# Designing a nanobody against an Azospirillum sulfotransferase domain

The target is a sulfotransferase domain-containing protein from Azospirillum, and the binder is a nanobody of 116 residues. All structures and binding effects here come from computation rather than measurement.

Target sequence: MTFPVVLVCGMFSSASTWAFNAAVDLVRLTMPCHVAFAASLDADTRLPLPPAGTVLVLKTHGWGDPAAFLARHPETRCIVTVRDPRDAVVSLMQRFGYDFGHALAYAAHGAAGIVGAALRPDSLLLRYENGFMDQAATVRRIAGHLGLQPGDEQVEALFGRLQPDAVRAAIAEAERLDRFPKGLPPGETADPLTQWHPGHIGDRQVGKHARLLDRDRQTAVATRLAPYMERFGYAA

Starting nanobody: QVQLVESGGGLVQPGGRLRLSCAASGFLFSPQDMQWYRQSPGTERELVAAILIEIGVTDYGDSVKGRFTISRDNAKTTVYLEMNSLKPEDTATYYCSADYGDYRYWGRGTQVTVSS

The site includes the target's strand residues F37 and K59, loop residues such as H61, W63 and Y98, and a helical face bearing H102, A105, Y106 and H109. All three nanobody CDR loops contact the target. Numbering runs sequentially along each chain, without an antibody scheme. Every mutation is in the binder, and each step builds on the best design so far, the current lead.

## The middle of CDR3 and the CDR2 loop

Step 1 makes G101D in CDR3, where glycine only grazes target F37 and Y106. The variant is predicted to bind more strongly and becomes the current lead. The aspartate packs against target F37 and K59, forms a salt bridge with K59 and hydrogen-bonds to H61. It probably helps by placing a negative charge beside the lysine, where glycine offered no side chain.

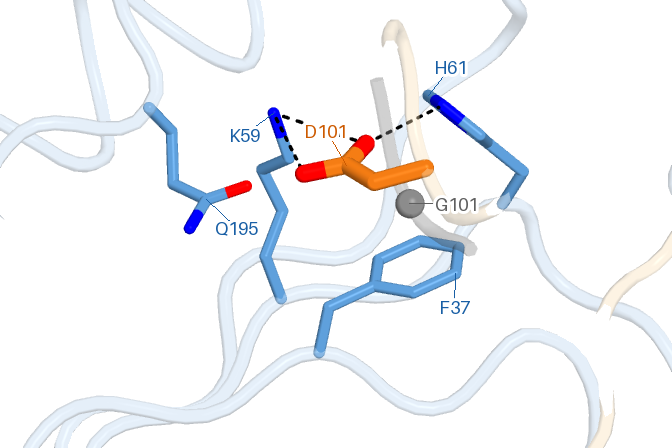
G101D near target F37, K59, H61 and Q195, with the old side chain gray, the new one orange and target residues blue. In every panel, a dashed line is a polar contact in that particular model; the description keeps to bonds found in a majority of the models.

Step 2 tries E54A in CDR2. The glutamate hydrogen-bonds to target S40 and H109 and packs against W63 and H109. Predicted binding trails the current lead's by a wide margin. Alanine keeps only the W63 contact, suggesting that the glutamate's reach and polar tip matter.

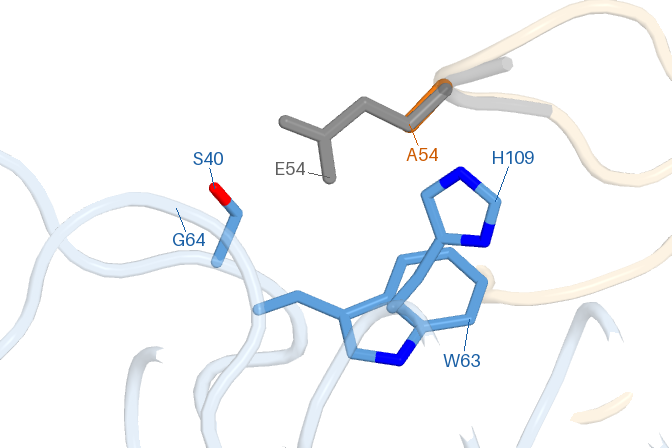
E54A beside target S40, W63, G64 and H109.

Step 3 tests L52F, at a CDR2 leucine nestled among target W63, H102, A105 and Y106. The modelled result is a large regression, with no reliable binding arrangement. The space may fit leucine too closely to admit a rigid ring.

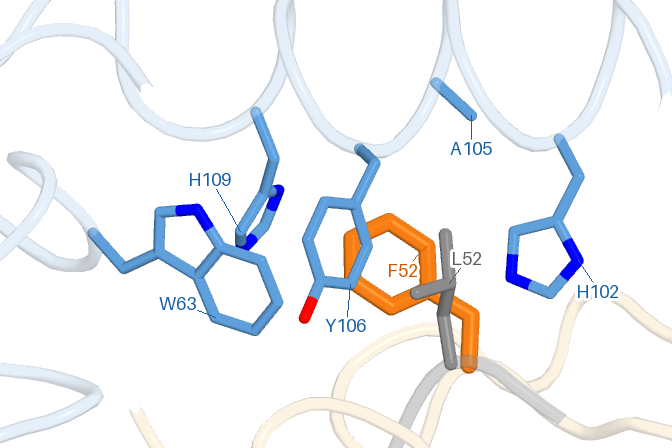
L52F among target W63, H102, A105, Y106 and H109.

## The far side of CDR3, and CDR1

Step 4 introduces Y105K in CDR3, where tyrosine rests against target P181. Expected binding is sharply impaired. Lysine finds no steady partner, and binder Y100 and W106 lose hydrogen bonds, although binder R104 gains a salt bridge to target E188. A flat ring probably suits the proline surface better than a flexible, charged chain.

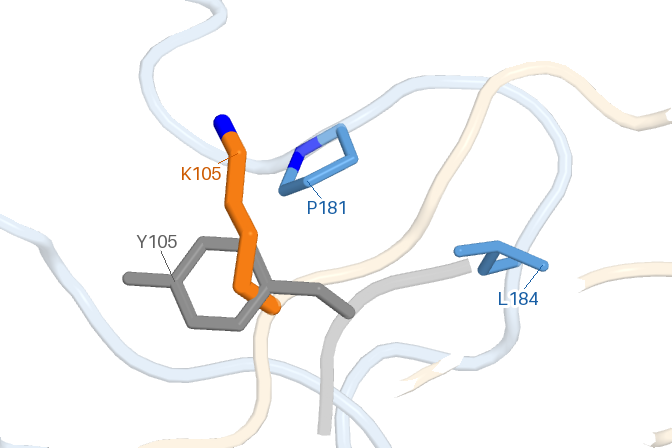
Y105K near target P181 and L184.

Step 5 makes Y103D, replacing a CDR3 tyrosine that packs against target P181, A190 and H197. Predicted affinity sinks below the current lead's. Aspartate gains a hydrogen bond to H197 but loses P181, and binder E54, I55 and Y105 also lose contacts. One new polar bond apparently cannot repay those losses.

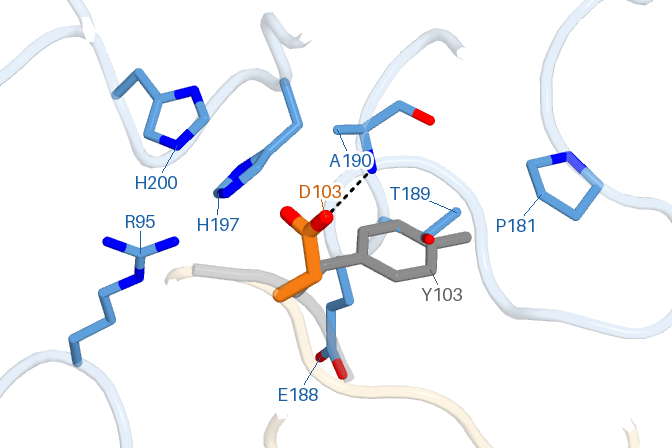
Y103D with target P181, A190, H197 and their neighbors.

Step 6 combines F29L + Y103V. In CDR1, F29 packs against target F37, A38 and T45, while Y103 still touches target P181, A190 and H197. The variant performs far better in the prediction, and both mutations enter the current lead. Leucine retains A38 and T45, valine retains A190, and binder D101 now packs against target Q195. Smaller nonpolar side chains may let the loops settle more comfortably, but neither mutation can be credited separately.

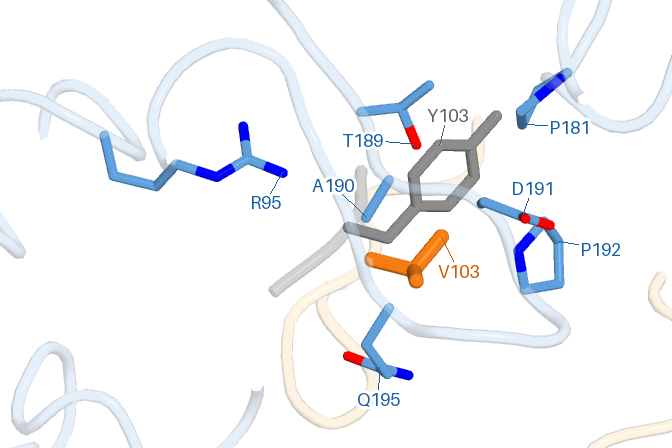
Y103V with target P181, A190, Q195 and nearby residues.

## Charged and nonpolar contacts in CDR2 and CDR3

Step 7 tests D59L in CDR2. The aspartate lies against target H102 and close to the like charge of target D99. The variant is expected to bind much less strongly, and its placement is uncertain. Removing a repulsion might seem helpful, so the contacts do not explain this result.

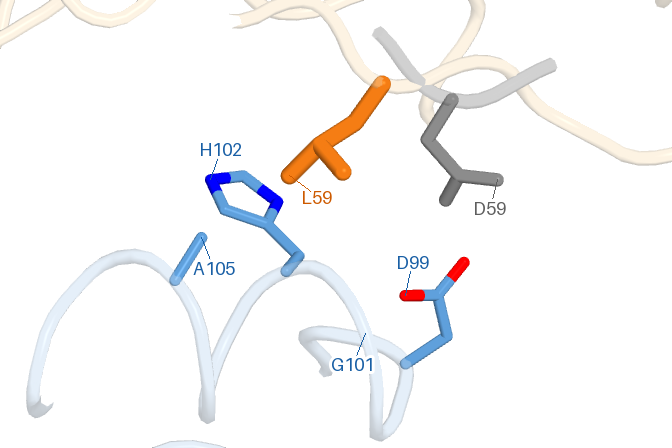
D59L near target D99, G101, H102 and A105.

Step 8 pairs Y100R + D102Y in CDR3. Y100 packs against target F37 and A39 and hydrogen-bonds to the F37 backbone. D102 forms a salt bridge with target K59 and hydrogen bonds with T17, H61 and, through its backbone, R95. Modelled binding falls far behind the current lead's, and no dependable complex emerges. Losing the aspartate's polar network is a plausible cause, but either mutation could be responsible.

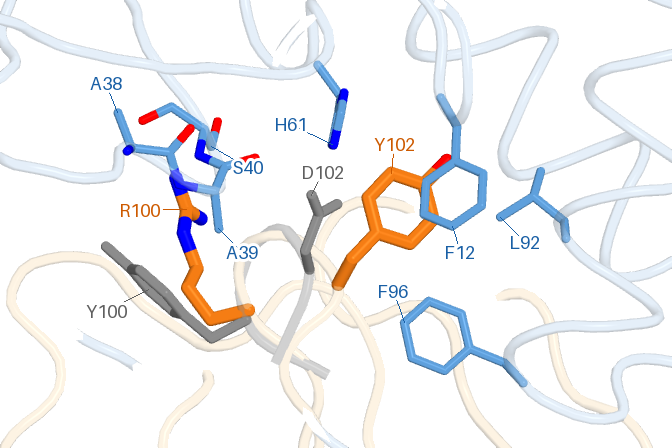
Y100R + D102Y laid onto the earlier design's pose, near target F12, A39, H61 and F96.

Step 9 makes D101R at the aspartate that pairs with target K59, hydrogen-bonds to H61 and touches F37 and Q195. The prediction is a steep regression, without a trustworthy placement. Arginine would bring bulk and positive charge toward the lysine. Together with step 1, this suggests a preference for a short acid.

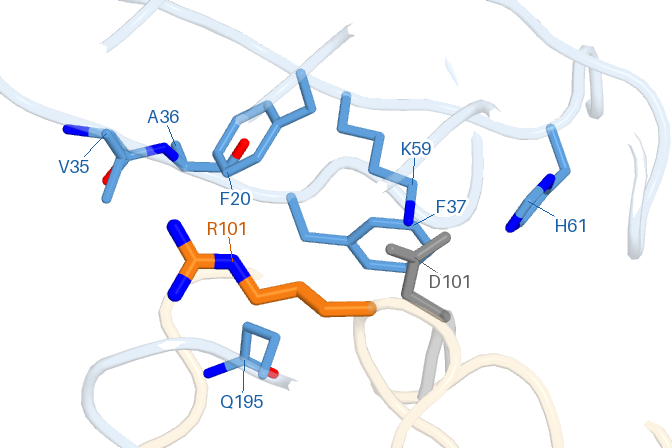
D101R near target F37, K59, H61 and Q195.

Step 10 combines L52F + Y100P, altering the leucine beside target W63 and Y106 and the tyrosine on target F37 and A39. Predicted binding is severely impaired, and the arrangement is unresolved. Proline removes the ring and constrains the backbone, but L52F alone already gave a large loss, so the proline's share is unknown.

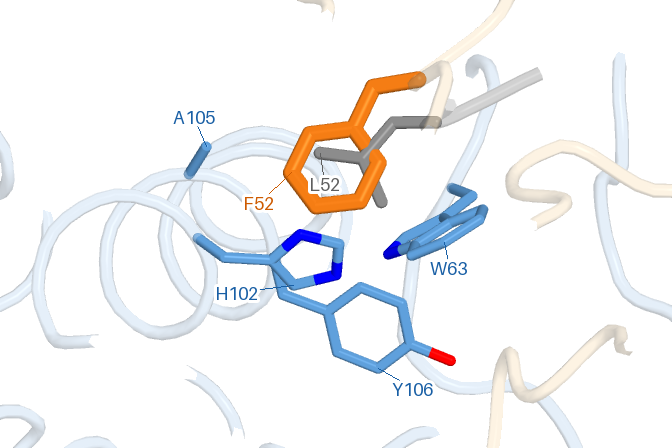
L52F among target W63, H102, A105 and Y106.

Step 11 tries I55L + Y105R. I55 in CDR2 packs against target H109, and Y105 against target P181. Computed affinity drops far below the current lead's, with no convincing complex. The result echoes step 4, where a positive side chain also replaced Y105, although the changed branching at position 55 could contribute.

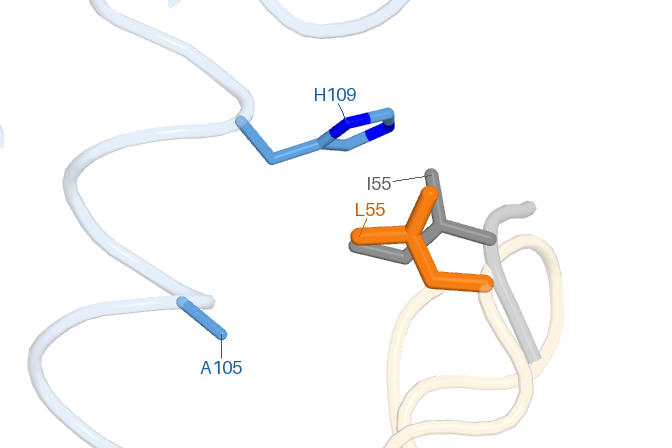
I55L beside target A105 and H109.

## Side-chain size across the loops

Step 12 makes S30V in CDR1, where serine just brushes target A39. The variant is predicted to perform on par with the current lead and is not retained. Valine is equally remote, so its added nonpolar surface probably has little to pack against.

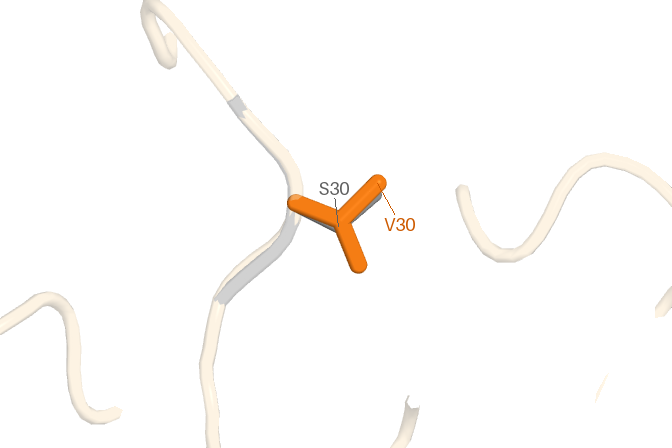
S30V, with no target residue close enough to be drawn.

Step 13 tests R104Y in CDR3. The arginine packs against target F96 and hydrogen-bonds to its backbone, while its own backbone bonds to target T189. Much weaker binding is predicted, and the position of the binder becomes uncertain. Tyrosine may be unable to reproduce arginine's combination of flexible reach and hydrogen-bond donors.

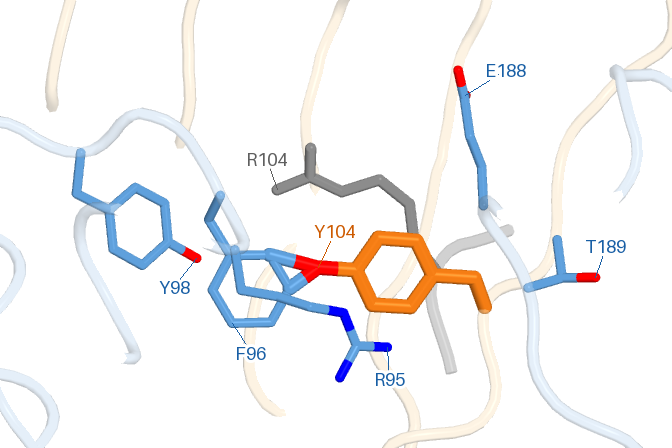
R104Y near target R95, F96, Y98, E188 and T189.

Step 14 pairs I55M + T58W in CDR2. I55 touches target H109, whereas T58 scarcely reaches target H102. Modelled binding trails the current lead's badly, with no reliable arrangement. A longer methionine or a bulky tryptophan could disturb the fit against the helix, but their effects cannot be separated.

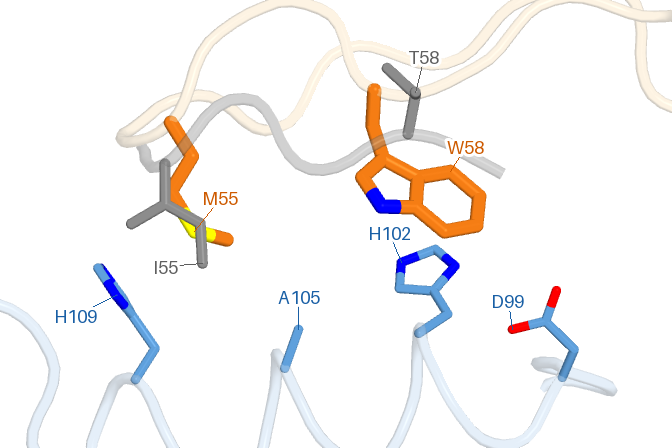
I55M + T58W near target D99, H102, A105 and H109.

## CDR1 and its target partners

Step 15 introduces L29N, where leucine packs against target A38 and T45. The model shows an improvement, and the variant becomes the current lead. Asparagine hydrogen-bonds to the backbone of target A39 and S40, and binder Y100 gains a bond to the A39 backbone, while binder D101 loses its bond to target H61. An amide probably suits this loop because it satisfies backbone groups that leucine cannot.

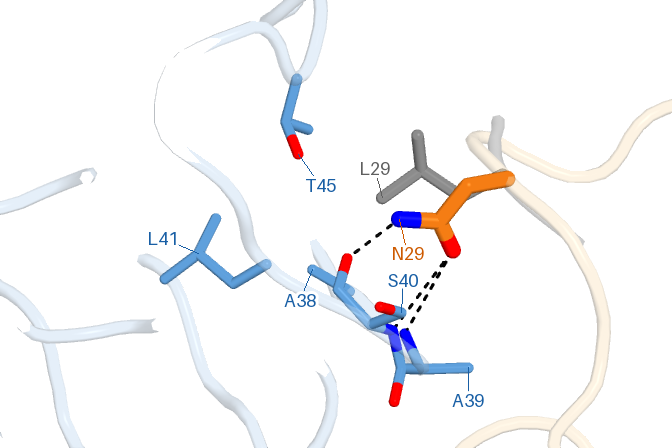
L29N beside target A38, A39, S40, L41 and T45.

Step 16 tests D33P, at an aspartate that hydrogen-bonds to target Y98 and H102. Predicted binding is impaired. Proline packs against target Y98, H102 and Y106 but forms neither bond, and neighboring binder Q32 loses its hydrogen bond to Y106. The extra packing seems a poor exchange for these polar contacts.

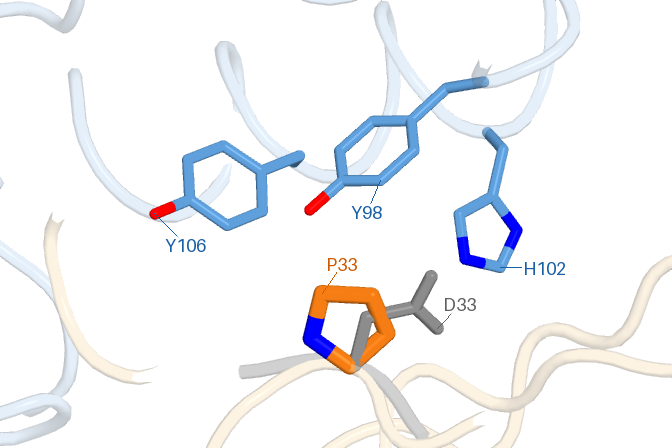
D33P near target Y98, H102 and Y106.

## What the target wants

The best design comes from step 15 and carries F29N + G101D + Y103V relative to the start. It is predicted to bind far better, with a confidently modelled interface.

Final nanobody: QVQLVESGGGLVQPGGRLRLSCAASGFLNSPQDMQWYRQSPGTERELVAAILIEIGVTDYGDSVKGRFTISRDNAKTTVYLEMNSLKPEDTATYYCSADYDDVRYWGRGTQVTVSS

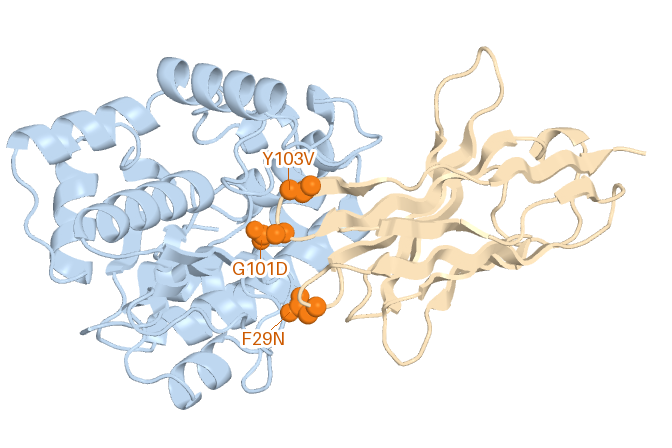
The whole final complex, with the target pale blue, the binder pale orange and side chains that differ from the start as orange spheres.

In CDR3, the predictions favor an aspartate at binder position 101, joining D102 in pairing with target K59. They also favor keeping R104 against target F96 and Y105 against target P181. Compact valine suits position 103, though it was tested only alongside F29L. Binder Y100 and D102 make extensive contacts, but neither was changed alone.

In CDR1 and CDR2, the favored polar groups are N29 for the target's A39–S40 backbone, D33 for target Y98 and H102, and E54 for target S40 and H109. Binder L52 supplies aliphatic packing against the helical face, and D59 is best kept despite its acidic neighbor. Position 30 appears to offer little.

The predictions argue against positive charge at binder positions 101 and 105, an acid at 103, an aromatic ring at 52 or 104, and nonpolar replacements for D33, E54 or D59.